Side-chain replacements in a nanobody against a Haladaptatus protein

The target was a halobacterial output domain-containing protein from Haladaptatus.

Target sequence: MSNEDSPNSDDGDPPKGIQLQYDWSSTEPSTAVVETTAQAANCDHRELSPLYDSIDPDAFDAILARTRTNIDTTTSISFTYAGYSVTVHSTGTIHVAPV

Starting nanobody, numbered sequentially along the chain: QVQLVESGGGMVQPGGSLRLSCAASGFTLSYYIMSWVRRAPGKGPEWVSTIQALFDDTSYADSVKGRFTISRDNAKNTLYLQMNSLKPEDTALYYCATGRYPETLDILHWGQGTQVTVSS

The two are predicted to dock like this:
Amino acid sequence: MSNEDSPNSDDGDPPKGIQLQYDWSSTEPSTAVVETTAQAANCDHRELSPLYDSIDPDAFDAILARTRTNIDTTTSISFTYAGYSVTVHSTGTIHVAPV
Amino acid sequence: QVQLVESGGGMVQPGGSLRLSCAASGFTLSYYIMSWVRRAPGKGPEWVSTIQALFDDTSYADSVKGRFTISRDNAKNTLYLQMNSLKPEDTALYYCATGRYPETLDILHWGQGTQVTVSS
Repeated sequence: MSNEDSPNSDDGDPPKGIQLQYDWSSTEPSTAVVETTAQAANCDHRELSPLYDSIDPDAFDAILARTRTNIDTTTSISFTYAGYSVTVHSTGTIHVAPV
Repeated sequence: QVQLVESGGGMVQPGGSLRLSCAASGFTLSYYIMSWVRRAPGKGPEWVSTIQALFDDTSYADSVKGRFTISRDNAKNTLYLQMNSLKPEDTALYYCATGRYPETLDILHWGQGTQVTVSS
């Protein structure tokens, strides 16, 4: 019996989470969330609900922009979007997994 | 504090062109679904065009497809409608709007509008 126990392993069990790395200086966090979630759902971003149904995008991007430019460099924001658990790190990492 | 201000309307001959602008304040325009809606004399509001939140996916009413182009400038927080090959039936008060389902006129906010008059 082999079961993939690795916490970050892509073991082929559907549904599965993904992790992507972004550069907040070149990509808006709100766009990254929608793109990463669309990839996790294996669908076009137009099939997802608008992000503003789940989180205030102005506030979300402002928090991440602030942490990018000052001494508090390790912040994460978690929320549910389009049926997925989304975690966004100030370092540029986004985790998206089924709820 | 949310405000949408349309401009760029005017009088133009059939076949002419105009570009409408909509300056948004109090929110970041690119995070929301944005639309143009028009009201012709003696008629109710008619959806014209929509641009999706965060992405450049656009859609158009059949009556304007191929002649009108919706766009936005995120740095200026401004929405545009380029109108080419204008016809007298395009005469209307044009509104910039945001809402969840703008194609069915489920609109949360809109401006005061800018008048476009196409006359021979």

All structures and binding outcomes here were computed, not measured.

Trial 1 made the replacements T28D and Y31F in CDR1 of the starting design, the initial reference. T28 had hydrogen-bonded to target D58, while Y31 lay against target P57, D58 and D61 and hydrogen-bonded to D61. In silico, affinity declined sharply, and both replacements were dropped. No reliable binding pose emerged. A carboxylate beside target D58 was probably repelled, and phenylalanine lacked the hydroxyl to bond with target D61.

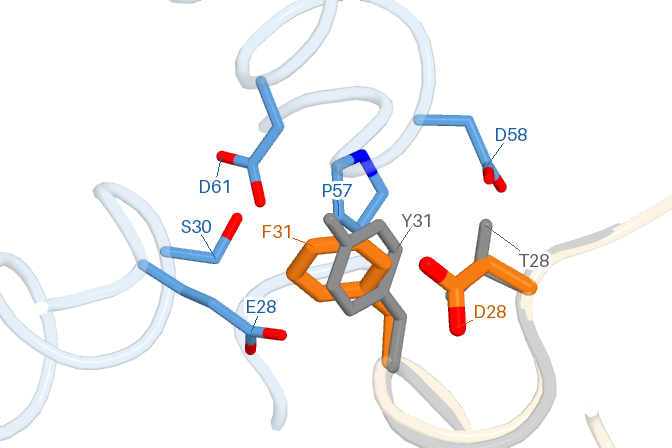
T28D and Y31F overlaid on the reference pose, with old side chains gray, new ones orange, and target E28, S30, P57, D58 and D61 blue. Here and below, any dashes link polar atoms that lie close in one sampled model; the text counts only contacts that most of the models share.

Trial 2 combined Y32L in CDR1 with R100V in CDR3. Y32 had touched target Y52 and hydrogen-bonded to target D58, and R100 had formed a salt bridge with target D53. Predicted affinity fell steeply, so the reference stood. The variant could not be placed with confidence, perhaps because aliphatic side chains could supply neither polar interaction.

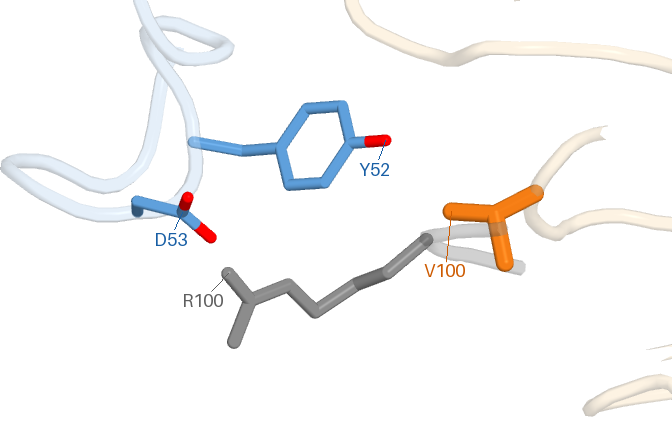
R100V overlaid on the reference pose near target Y52 and D53.

Trial 3 paired Y31R with D57N in CDR2. Y31 had rested on target P57, D58 and D61, while D57 hydrogen-bonded to target H45 and formed a salt bridge with target R46. The pair was predicted to strongly disfavor complex formation and was discarded. The pose was uncertain, but neutral asparagine could not have kept the salt bridge, and arginine may have substituted poorly for a flat ring.

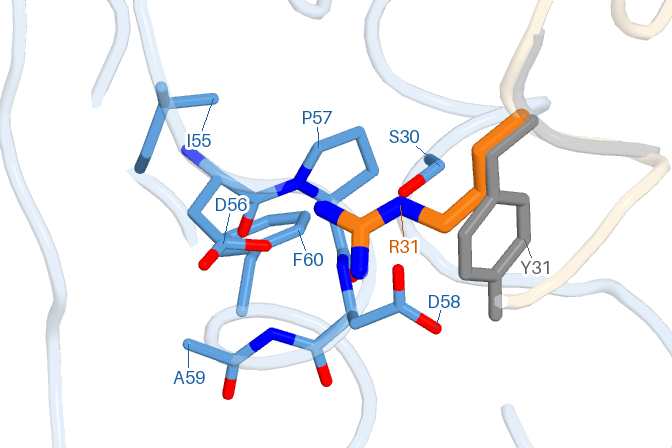
Y31R overlaid on the reference pose near target S30, D56, P57 and D58.

Trial 4 introduced Y31F, L54R, D57S and G99L. Y31 and D57 had bonded to target D61 and H45 respectively, L54 in CDR2 had touched target S30, and G99 in CDR3 had grazed target Y52. The variant was predicted to be a much poorer binder than the reference, which was retained. No dependable complex was found. Lost polar contacts and added bulk were both plausible causes.

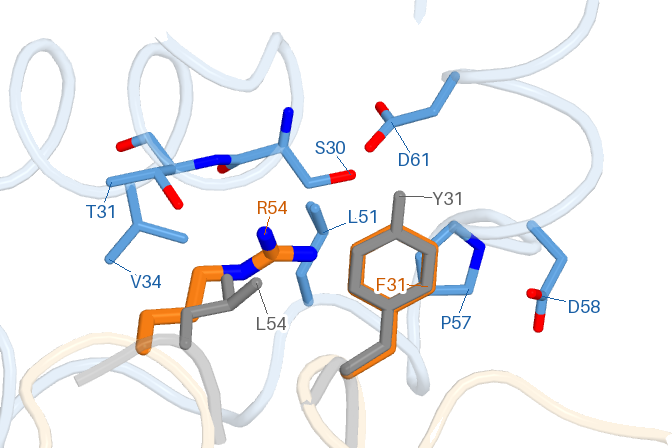
Y31F and L54R overlaid on the reference pose near target S30, V34, P57 and D61.

Trial 5 tested Y32D and L54I. Y32 had contacted target Y52 and D58, and L54 had leaned on target S30. The replacements greatly weakened modelled binding and were rejected. They left no convincing pose. Aspartate removed a ring and brought negative charge near target D58, although branched isoleucine might also have fitted badly.

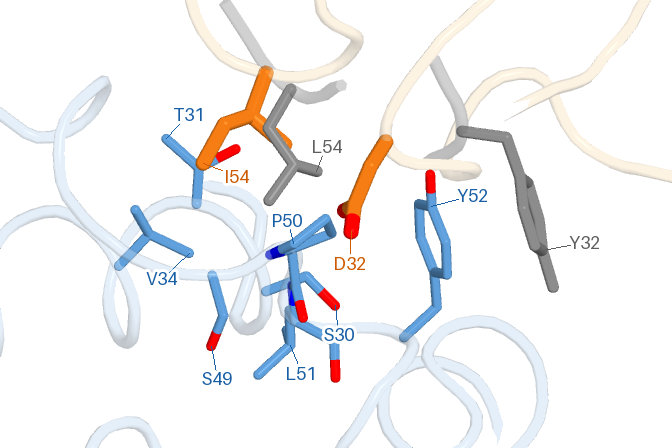
Y32D and L54I overlaid on the reference pose near target S30, V34, P50 and Y52.

Trial 6 joined Y32I to F55Y in CDR2. Y32 had met target Y52 and D58, and F55 had nestled among target T31, V34, E35 and H45. Computed affinity dropped far below that of the reference, which stayed. The binding geometry was unresolved. The added hydroxyl may have crowded the site around F55, or losing the Y32 ring may have been enough.

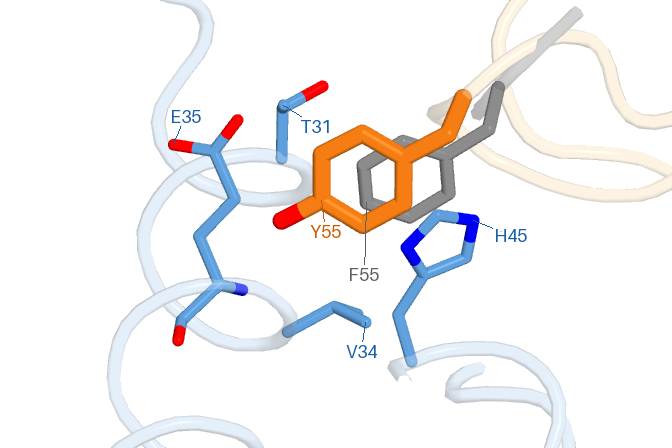
F55Y overlaid on the reference pose among target T31, V34, E35 and H45.

Trial 7 made F27R, T28H, D57K and R100H. F27 had brushed target D58, T28 had hydrogen-bonded to it, and D57 and R100 had paired with target R46 and D53 respectively. Predicted affinity went down sharply, and nothing was kept. No trustworthy pose remained. Both salt bridges were probably lost, with lysine placing a positive charge beside target R46.

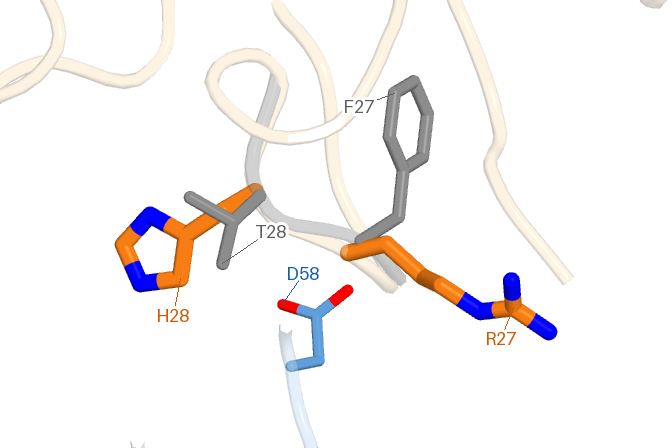
F27R and T28H overlaid on the reference pose beside target D58.

Trial 8 brought T28R, S30R and I33P into CDR1, along with G99V. T28 had bonded to target D58, binder S30 had lacked a steady partner, I33 had touched target P50 and Y52, and G99 had grazed that tyrosine. The set likely left complex formation about the same, so the reference held. R28 formed a salt bridge with target D58, while R30 formed one with target D61, hydrogen-bonded to target T31 and touched target E28. P33 kept target Y52 but lost P50, and V99 made only a glancing contact. Proline may have offset the benefit of the new charge pairs.

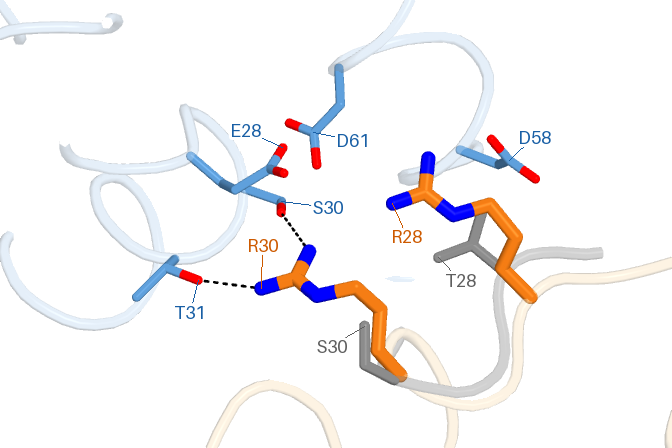
T28R and S30R with target E28, S30, T31, D58 and D61.

Trial 9 repeated T28R, S30R and G99V, now with I33L replacing the isoleucine that lay on target P50 and Y52. The variant was predicted to be a far better binder and became the reference. R28 and R30 formed salt bridges with target D58 and E28 respectively, and both L33 and V99 made backbone hydrogen bonds to target Y52. Only position 33 differed from trial 8, so leucine was favored over proline in this setting. Proline lacks a backbone NH and restricts the loop, whereas leucine plausibly allowed those bonds while the arginines complemented the acidic surface.

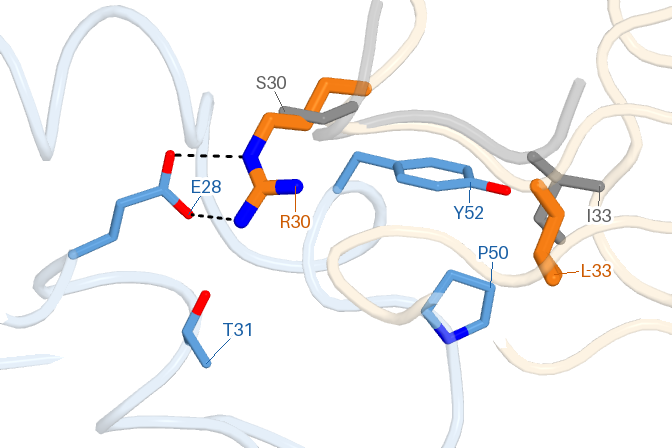
I33L and S30R with target E28, T31, P50 and Y52.

Trial 10 applied Y32E, L54Y, F55Y and R100H. Y32 had touched target Y52, L54 target S30, F55 the patch around target V34, and R100 target P50 and D53. The replacements severely weakened predicted binding and were dropped. The complex could not be modelled reliably. Crowding in CDR2, an extra acid and a lost salt bridge could each have contributed.

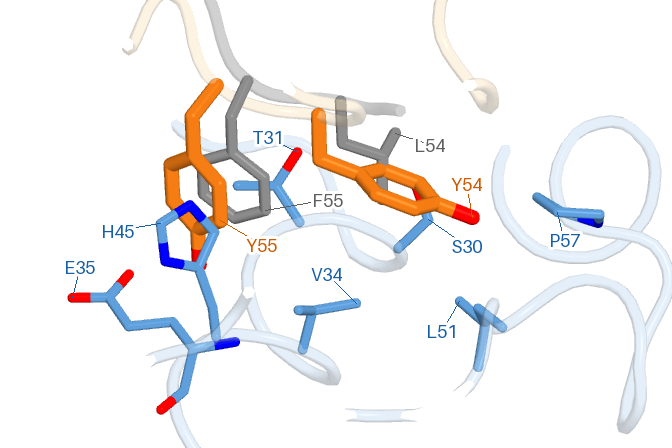
L54Y and F55Y with target S30, T31, V34, E35 and H45.

Trial 11 made R100N and L108W in CDR3. R100 had touched target P50 and paired with target D53, and L108 had rested on target Y52. In silico, affinity declined relative to the reference, which was kept. N100 only skimmed the target, W108 still met target Y52, and R30 stopped packing against target E28. The larger ring apparently did not make up for the missing salt bridge.

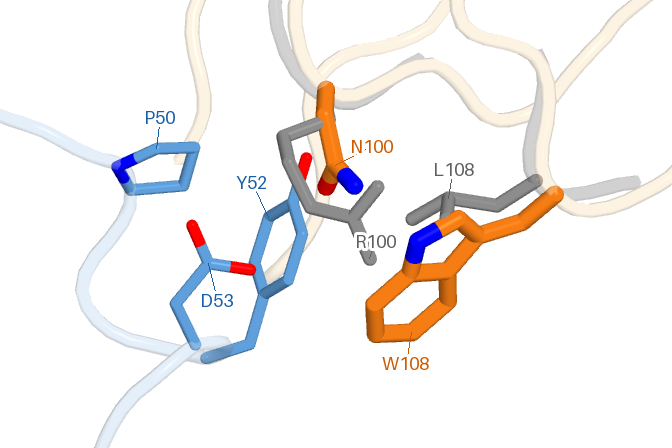
R100N and L108W with target P50, Y52 and D53.

Trial 12 introduced Y101G and P102F at CDR3 positions that had made no lasting target contact. Predicted affinity went up, and both replacements entered the reference. F102 lay against target R46, while G101 remained without a partner. An aromatic face suits arginine, which may explain the gain, although a more flexible loop could also have helped.

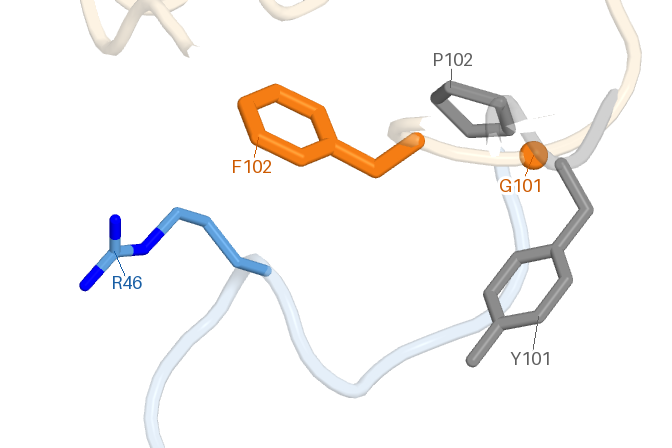
Y101G and P102F with target R46.

Trial 13 tested V99K and R100L. V99 had made a backbone hydrogen bond to target Y52, and R100 a salt bridge to target D53. The pair likely disfavored complex formation heavily and was set aside. No pose was well supported. Leucine could not pair with the aspartate, and a positive charge one position earlier was apparently no substitute.

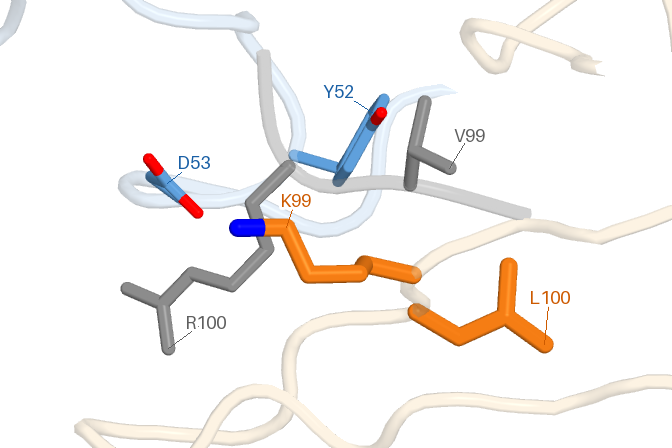
V99K and R100L overlaid on the reference pose near target Y52 and D53.

Trial 14 combined F55M and D57R. F55 had sat among target T31, V34, E35 and H45, and D57 had engaged target H45 and R46. The variant was predicted to be a far poorer binder, leaving the reference in place. Its placement was uncertain. The new arginine was probably repelled by target R46, and flexible methionine may have filled the ring's site less well.

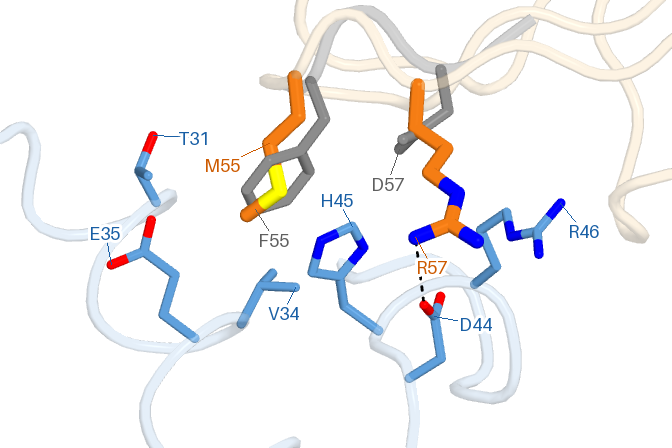
F55M and D57R with target T31, V34, E35, H45 and R46.

Trial 15 made R28T and R30K, replacing the arginines paired with target D58 and E28. This weakened modelled binding, and both arginines stayed. K30 preserved the salt bridge to target E28, while T28 returned to hydrogen bonding with target D58. The lost charge pair at position 28 was the simplest explanation, though a cost from lysine could not be excluded.

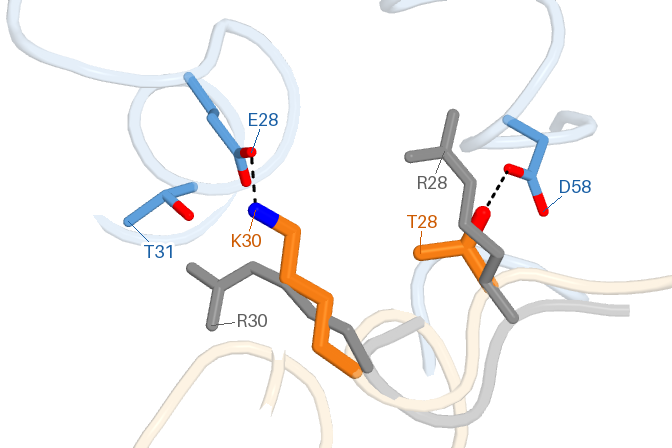
R28T and R30K with target E28, T31 and D58.

Trial 16 introduced Y31N, L33W, Q52N and D57Y. Y31 had covered target P57, D58 and D61, L33 had met target P50 and Y52, Q52 in CDR2 had touched target H45, and D57 had engaged target H45 and R46. Computed affinity fell far below that of the reference, and the set was rejected. N31 hydrogen-bonded to target S30 and D58, W33 and Y57 both reached target R46, and N52 made only faint contact. The hydrogen bonds to target D61, Y52 and H45 vanished, R28 switched its salt bridge to target E28, and R30 lost its own. The new packing seemingly could not replace that polar network.

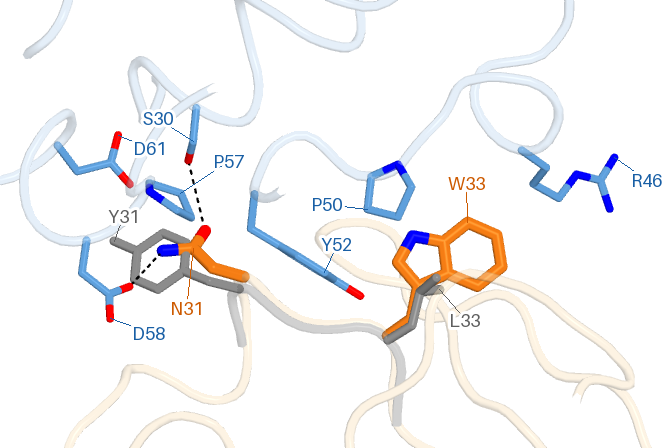
Y31N and L33W with target S30, R46, P50, Y52, P57 and D58.

Trial 17 paired R28Y with Y31F. R28 had formed a salt bridge with target D58, and Y31 a hydrogen bond with target D61. Predicted affinity went down, so neither was adopted. Y28 made a backbone hydrogen bond to target D58, and Y32 also bonded to that aspartate. F31 kept the old packing and extended it to target E28 and S30. These gains probably counted for less than the lost salt bridge and hydroxyl bond.

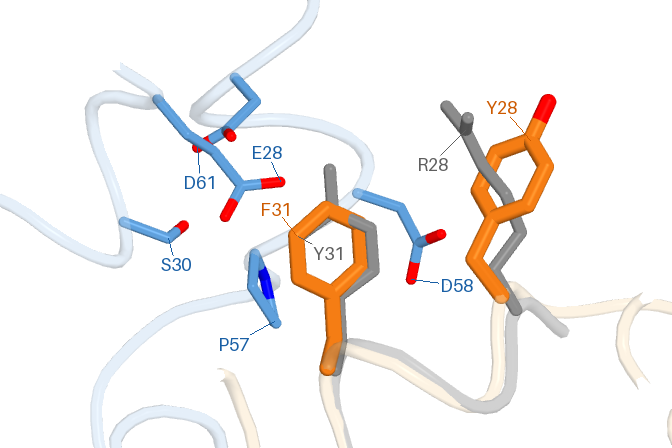
R28Y and Y31F with target E28, S30, P57, D58 and D61.

Trial 18 made L29I in CDR1 and T104G in CDR3, where neither residue had touched the target consistently. The pair likely favored complex formation and was carried forward. Neither new residue made steady contact, but binder D57 regained its salt bridge with target R46. The loops may have settled differently, though the contacts did not explain how.

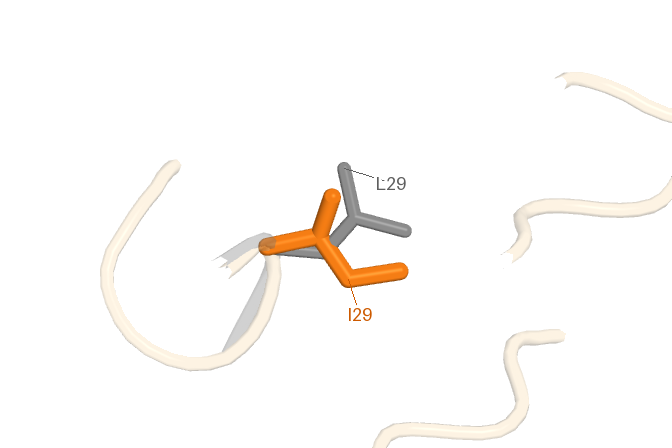
L29I, with no target residue close enough to be drawn.

Trial 19 tested Y31K and Y32W. Y31 had lain on target P57, D58 and D61, and Y32 on target Y52. The variant was predicted to be a poorer binder than the reference and was not kept. K31 formed salt bridges with target E28, D58 and D61, and W32 stayed on target Y52. R30 gained a hydrogen bond to target T31, while R28 traded its salt bridge with target D58 for packing and a backbone hydrogen bond. Lysine may have competed with R28, although the bulk of tryptophan could also have mattered.

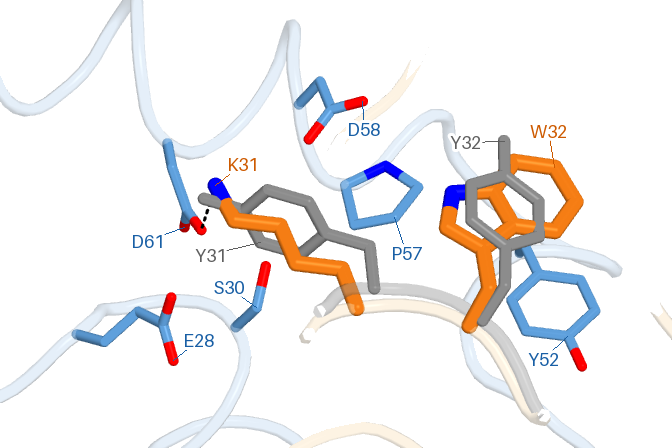
Y31K and Y32W with target E28, Y52, P57, D58 and D61.

The best design overall came from trial 18 and carried T28R, L29I, S30R, I33L, G99V, Y101G, P102F and T104G. It was predicted to bind far better than the start, with a confidently modelled interface.

Final sequence: QVQLVESGGGMVQPGGSLRLSCAASGFRIRYYLMSWVRRAPGKGPEWVSTIQALFDDTSYADSVKGRFTISRDNAKNTLYLQMNSLKPEDTALYYCATVRGFEGLDILHWGQGTQVTVSS

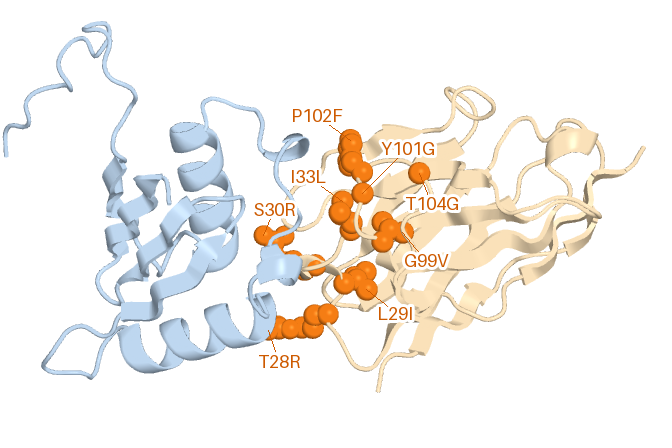
The final complex, with the target pale blue, the binder pale orange, and side chains that differ from the start as orange spheres.

The predictions favored a binder that met this target's acidic residues with arginines at 28, 30 and 100, paired with target D58, E28 and D53 respectively. They favored tyrosine at 31, offering a ring for target P57 and a hydroxyl for target D61. Around target Y52, the preferred design packed Y32, L33 and L108 and made backbone hydrogen bonds through L33 and V99. It placed hydrophobic L54 on target S30 and F55 near target V34, and met target H45 and R46 with polar Q52, acidic D57 and aromatic F102.

The predictions argued against proline at 33, acids at 28 or 32, positive charge at 31 or 57, and giving up R100, F55 or either CDR1 tyrosine. Because replacements came in groups, most of these preferences remained inferences, and only leucine over proline at 33 was isolated.